Side-chain substitutions in a minibinder against a Vibrio beta flower protein

The target is a 4-fold beta flower domain-containing protein from Vibrio, or possibly one domain of it: MKSVWTWSGKSLGYIDGEDLWTNKGKHIGKFYEGEIYCSKGTYIGEIMDGERLIYCQEKKHLKSAPFRPYKDQATIKACNDFAGYAMYTGYQGFPDVAQN

The starting design is a 63-residue minibinder: NPLSRAEQFARFLAQSLARIYAKGSPEDRERGERLVREAAEAYAAGDRERVEEALREIHRLAQ

Here is the predicted structure of the unmutated complex.
């Protein structure tokens, strides 16, 4: 499993296979061809440099098939935070709803 | 229509280099150009880990 952070550098969770999990063990997303979708099939973001989550504004209308979230996993300790990166035109931070 | 991985890669390289040029010293500009070349070479070689490492260095330089 591989740890991930937000663009601002906050520890968020991890990737296990094609699934995105929070540090609290919540299954919040599924990867399809490099983009991440929530359980309702709405695009919620992507990974840019192997470890940082970001949201591309022009992809806001992308859809996938919906899915039923897996059962909660155990809470894990958050990783140390990193420094944030400067935001780029056409992008924004990973949505808060995906972090609940 | 989702952006391909190559299109996202090129977009980030272009925006990152532009930011380095706008605020960087000559040394930072030279390093940024070298990192972009390294990232492009790693991408062409299919070396995902080298691409990701180069992108992280580019992002830190472009802060």

The site consists mostly of loops. It combines the target's aromatic and nonpolar Trp7, Met48, Tyr85, Tyr88 and Tyr91 with its acidic Asp49, Glu51 and Glu58, and the binder faces it mainly with helices 1 and 3. All structures and binding effects here are predicted by computation, not measured by experiment. Each variant is made from and compared with the reference, the best design so far.

1. Binder Phe12, in helix 1, rests against target Trp7, Met48, Tyr88 and Tyr91. What follows from changing Phe12 to Met? Predicted affinity rises, and this variant becomes the reference. Methionine keeps all those partners except Trp7. Its flexible side chain may fit among them more easily than a rigid ring.

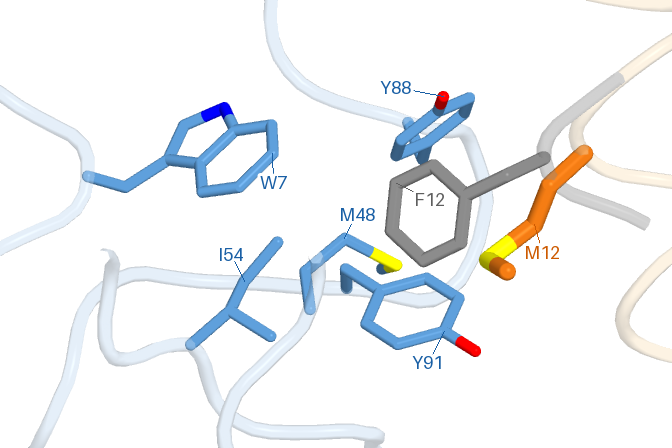
Phe12 to Met, with the old side chain in gray, the new one in orange, and target Trp7, Met48, Ile54, Tyr88 and Tyr91 in blue. Dashes in these pictures mark polar contacts in a single prediction; the text goes by what most predictions agree on, which may be fewer bonds.

2. Binder Gln15, in helix 1, lies against target Tyr88 and Thr89 and hydrogen-bonds to the Thr89 backbone. How does Gln15 to Thr fare? Predicted binding is weaker, so glutamine stays. Threonine retains only the Tyr88 contact and is probably too short to reach the loop backbone.

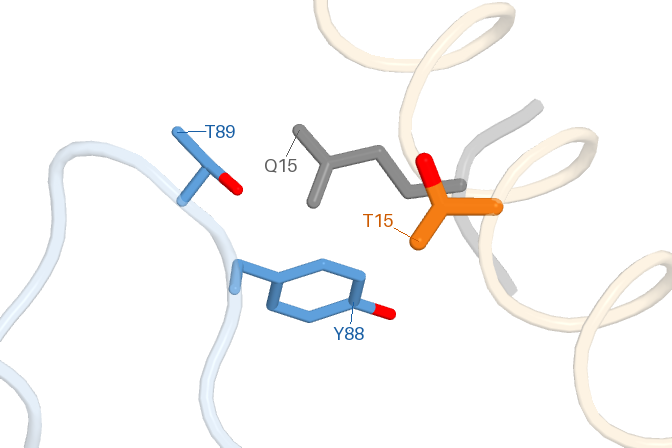
Gln15 to Thr, beside target Tyr88 and Thr89.

3. In binder helix 3, Leu55 contacts target Asp49, while Arg60 grazes target Tyr85. What happens with Leu55 to Trp and Arg60 to Ile together? Predicted affinity falls sharply, and the pair is dropped. Trp55 meets target Met48 and hydrogen-bonds to target Tyr88, Ile60 remains peripheral, and binder Arg56 gains a salt bridge to target Glu51. These contacts do not explain the loss, and this variant alone cannot assign it to either substitution.

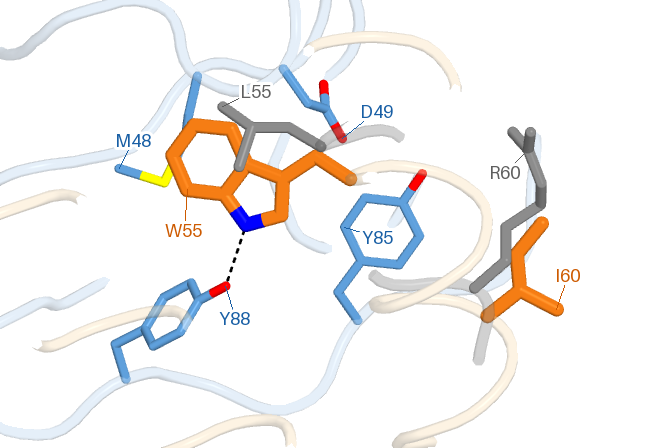
Leu55 to Trp and Arg60 to Ile, with target Met48, Asp49, Tyr85 and Tyr88.

4. Binder Arg60 only just reaches target Tyr85. What is the effect of Arg60 to Leu? The substitution is computed to be unfavorable and is not kept. Leucine makes fuller contact with Tyr85, but binder His59 loses its hydrogen bond to target Asp49, which may outweigh that gain.

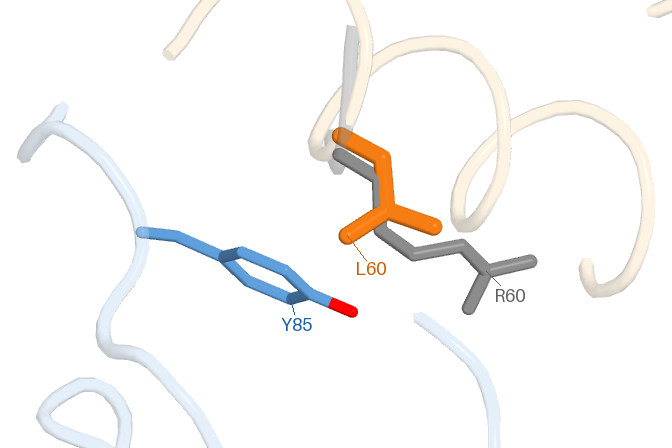
Arg60 to Leu, near target Tyr85.

5. Binder Leu55 sits against target Asp49. Does Leu55 to His suit that spot? Predicted binding is much weaker, and leucine remains. No reliable bound arrangement emerges, so the new contacts are unknown. A polar ring may be a poor replacement for an aliphatic side chain here, even beside an acid.

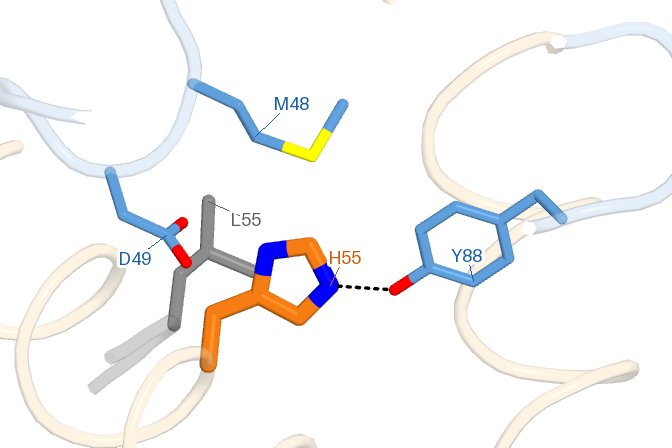
Leu55 to His, with target Met48, Asp49 and Tyr88.

6. Binder Ser16, in helix 1, hydrogen-bonds to target Tyr88, and binder Glu52, in helix 3, touches target Asp49 and Gly50. What comes of combining Ser16 to His with Glu52 to His? Predicted affinity falls steeply, and neither is kept. The complex cannot be modelled with confidence. Crowding at the small serine's position or disturbed loop contacts could be responsible, but the two effects are not separated.

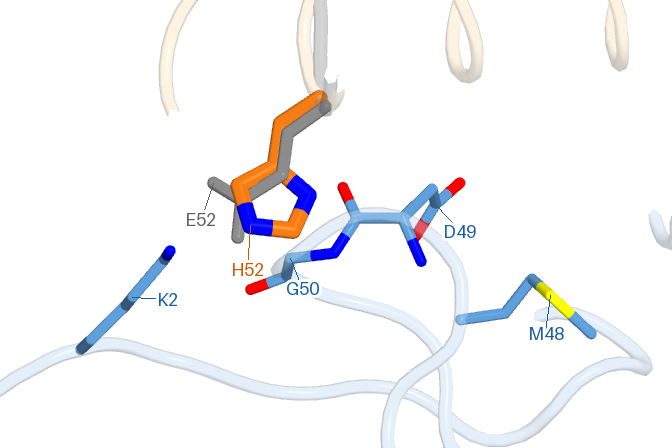
Glu52 to His, with the variant overlaid on the earlier design's pose, near target Lys2, Met48, Asp49 and Gly50.

7. Binder Ala62, at the end of helix 3, brushes target Ala86. How does Ala62 to Leu compare? Predicted binding is stronger, and Leu62 joins the reference. Leucine still hardly reaches Ala86. Elsewhere, binder Gln8 gains a hydrogen bond to target Lys59, and binder Arg19 loses contact with Ala86. The local contacts offer no clear explanation, so the benefit may be indirect.

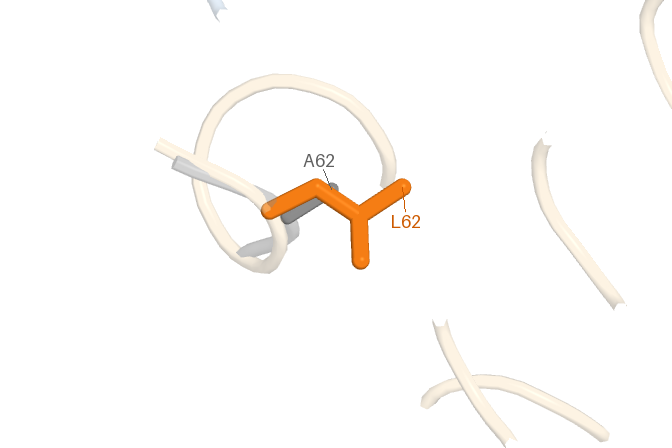
Ala62 to Leu, with no target residue near enough to be drawn.

8. Binder Gln8, in helix 1, hydrogen-bonds to target Glu46, Lys59 and Tyr91. What does Gln8 to Phe do? It is computed to be highly unfavorable, leaving the reference unchanged. The binder's placement becomes uncertain. A phenyl ring cannot make those bonds and may be too bulky for the space.

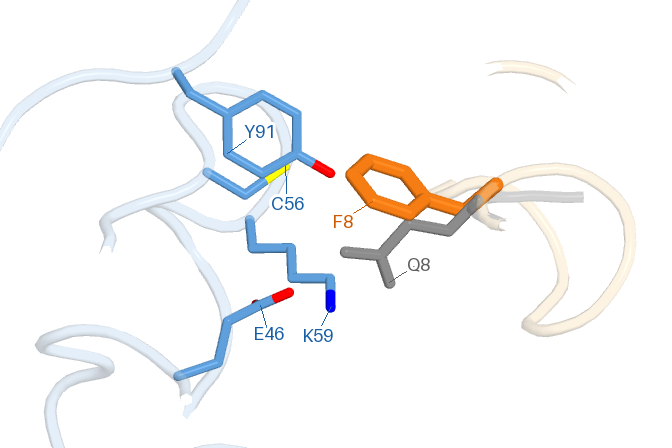
Gln8 to Phe, with the variant overlaid on the earlier design's pose, among target Glu46, Cys56, Lys59 and Tyr91.

9. With binder Leu55 still against target Asp49, what is the result of Leu55 to Phe? Predicted affinity falls, so leucine is retained. The ring makes only glancing contact with target Asp49 and Tyr88. Binder Glu52 loses contact with target Gly50, as does binder Arg56 with target Glu51, suggesting that the ring unsettles helix 3 along this loop.

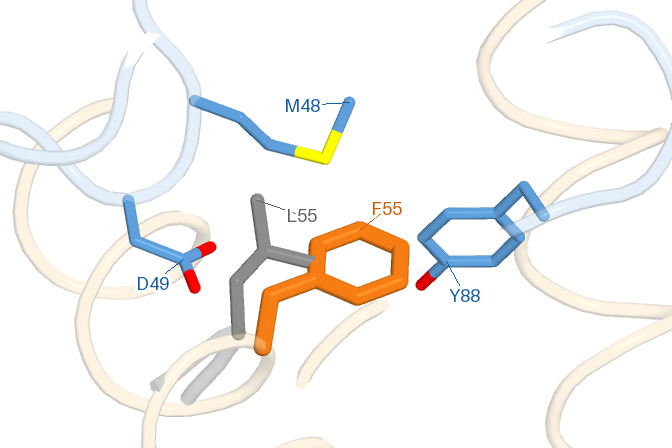
Leu55 to Phe, with target Met48, Asp49 and Tyr88.

10. Binder His59, in helix 3, nestles among target Trp7, Asp49, Tyr85 and Tyr88, hydrogen-bonding to Asp49 and Tyr88. How does the design respond to His59 to Glu? Predicted binding is far weaker, and histidine stays. There is no dependable model of the complex. Glutamate probably suffers both from bringing negative charge close to Asp49 and from lacking a ring to lay against the aromatic residues.

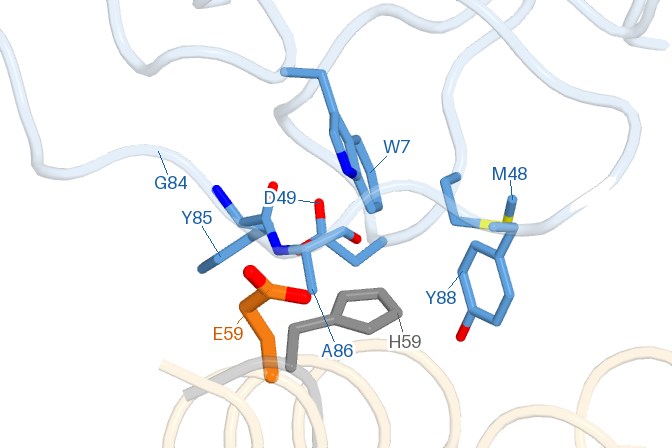
His59 to Glu, with the variant overlaid on the earlier design's pose, near target Trp7, Met48, Asp49, Tyr85 and Tyr88.

11. Binder Arg19, in helix 1, hydrogen-bonds to the backbone of target Met87. Binder Arg56, in helix 3, bonds to the backbone of target Asp49 and lies along that residue and target Glu51. What if Arg19 to Leu is paired with Arg56 to Gly? The pair is computed to be strongly unfavorable and is set aside. Leu19 has no consistent partner and Gly56 scarcely meets target Asp49 and Tyr85, although binder His59 gains contact with target Met48. Lost backbone bonds, less positive charge and glycine's weak helix preference could all contribute, with each substitution's share unknown.

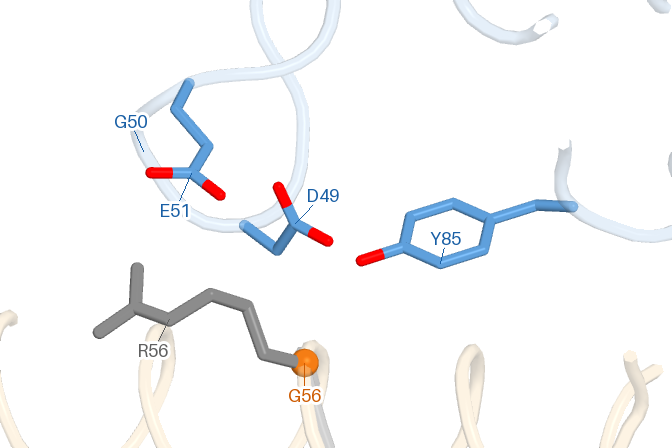
Arg56 to Gly, with target Asp49, Gly50, Glu51 and Tyr85.

12. Binder Arg60 remains at the fringe of target Tyr85. What happens with Arg60 to Lys? Predicted affinity is essentially unchanged, and the reference stands. Lysine makes the same marginal contact, while binder Leu55 loses its contact with target Asp49. One long, positive side chain seems to serve about as well as the other.

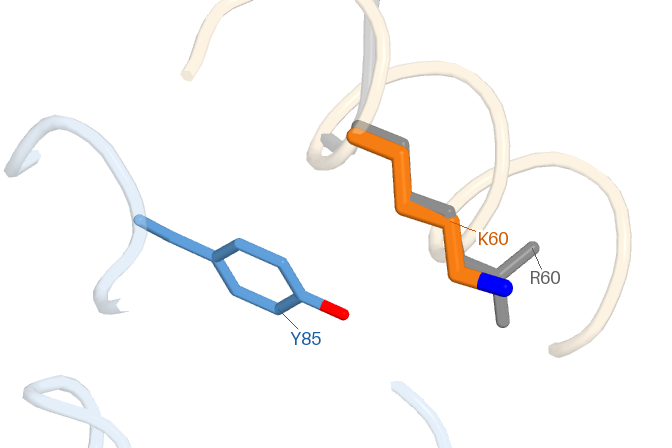
Arg60 to Lys, near target Tyr85.

13. Starting from that same light contact with target Tyr85, how does binder Arg60 to Ile fare alone? Predicted binding is weaker, and the variant is not adopted. Isoleucine also just skims Tyr85. Binder Arg56 trades its packing against target Glu51 for a salt bridge, binder His59 reaches target Met48, and binder Leu55 loses target Asp49. These mixed changes give no clear cause. The loss is smaller than in variant 3, hinting that Trp55 was costly there, though the references differ.

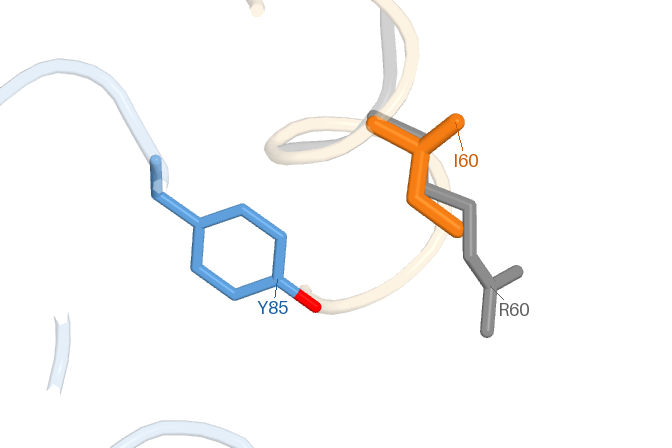
Arg60 to Ile, near target Tyr85.

14. Binder Gln8 hydrogen-bonds to target Glu46, Lys59 and Tyr91, and binder Arg60 grazes target Tyr85. What follows from Gln8 to Ile together with Arg60 to Ile? Predicted affinity rises, and both enter the reference. Ile8 settles against target Cys56, Glu58 and Lys59, while Ile60 stays marginal. Binder Leu3 gains contact with target Glu58, and binder Leu55 and His59 with target Met48. Binder Arg5 loses a hydrogen bond to the backbone of target Glu33, and binder Arg11 its salt bridge to Glu58. Since Arg60 to Ile alone does worse against the same reference, the gain probably comes from Ile8, whose compact side chain may suit the cysteine and the aliphatic stems of the two charged residues.

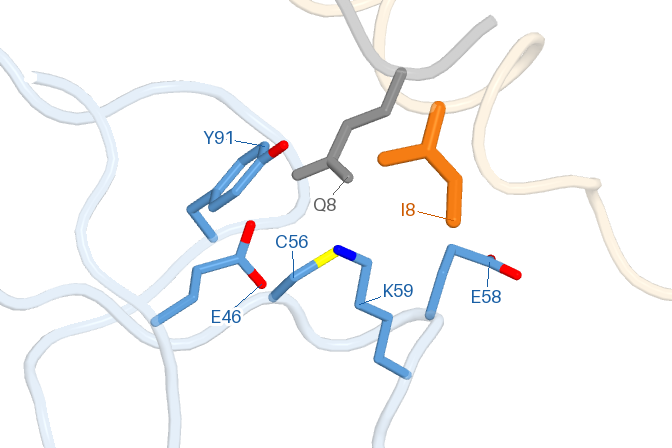
Gln8 to Ile, among target Glu46, Cys56, Glu58, Lys59 and Tyr91.

15. Binder Arg19 hydrogen-bonds to the backbone of target Met87. What does Arg19 to Gln bring? Predicted affinity falls a long way, so arginine is kept. The binder shifts on the target, Gln19 bonds to the backbone of target Arg68, and binder His59 loses both its hydrogen bond and its packing with target Asp49. Arginine's reach and charge may help hold the original orientation.

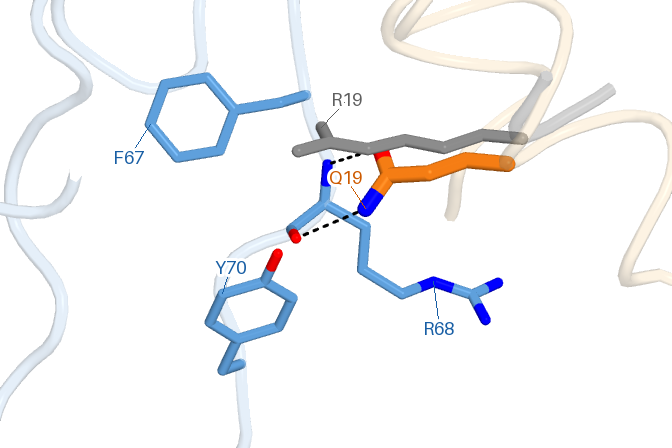
Arg19 to Gln, with the old binder overlaid on the new pose, near target Phe67, Arg68 and Tyr70.

16. Binder Leu3, in the loop before helix 1, leans on target Glu58. How does Leu3 to Arg compare? Predicted binding stays about the same, and the reference keeps leucine. Arginine preserves the contact and adds a salt bridge to Glu58. The cost of ordering a flexible side chain and displacing water may cancel that attraction.

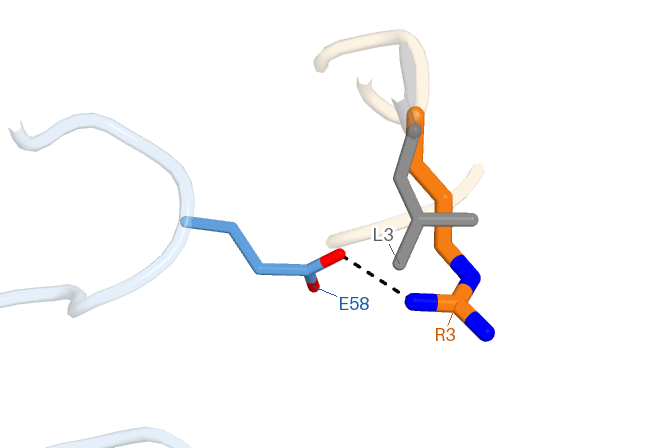
Leu3 to Arg, beside target Glu58.

The best design overall is variant 14, which carries Gln8 to Ile, Phe12 to Met, Arg60 to Ile and Ala62 to Leu. Its predicted binding is far stronger than that of the starting design, and its interface is modelled with confidence.

Its sequence is: NPLSRAEIFARMLAQSLARIYAKGSPEDRERGERLVREAAEAYAAGDRERVEEALREIHILLQ

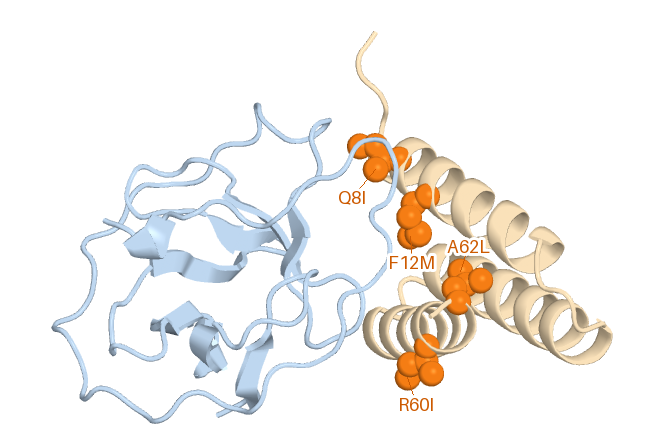
The whole final complex, with the target in pale blue, the binder in pale orange and the side chains that differ from the start as orange spheres.

On binder helix 1, the predictions favor nonaromatic, hydrophobic side chains at positions 8 and 12: isoleucine against target Cys56, Glu58 and Lys59, and methionine against target Met48, Tyr88 and Tyr91. They also favor long hydrogen-bond donors, binder Gln15 and Arg19, that reach the target backbone at Thr89 and Met87. Binder Ser16 adds a bond to target Tyr88.

On helix 3, the predictions favor binder His59 between target Asp49 and the aromatic cluster, and binder Leu55 against target Met48 and Asp49. Binder Glu52 and Arg56 line the same loop, although, like Ser16, neither is tested alone. At the binder's periphery, leucine is preferred to alanine at 62, and leucine and arginine are comparable at 3. At 60, single substitutions favor arginine or lysine, even though the best design carries isoleucine.

The predictions argue against phenylalanine at binder position 8, rings at 55, an acid at 59 and shorter side chains at 15 or 19. An added contact or salt bridge does not by itself ensure stronger predicted binding.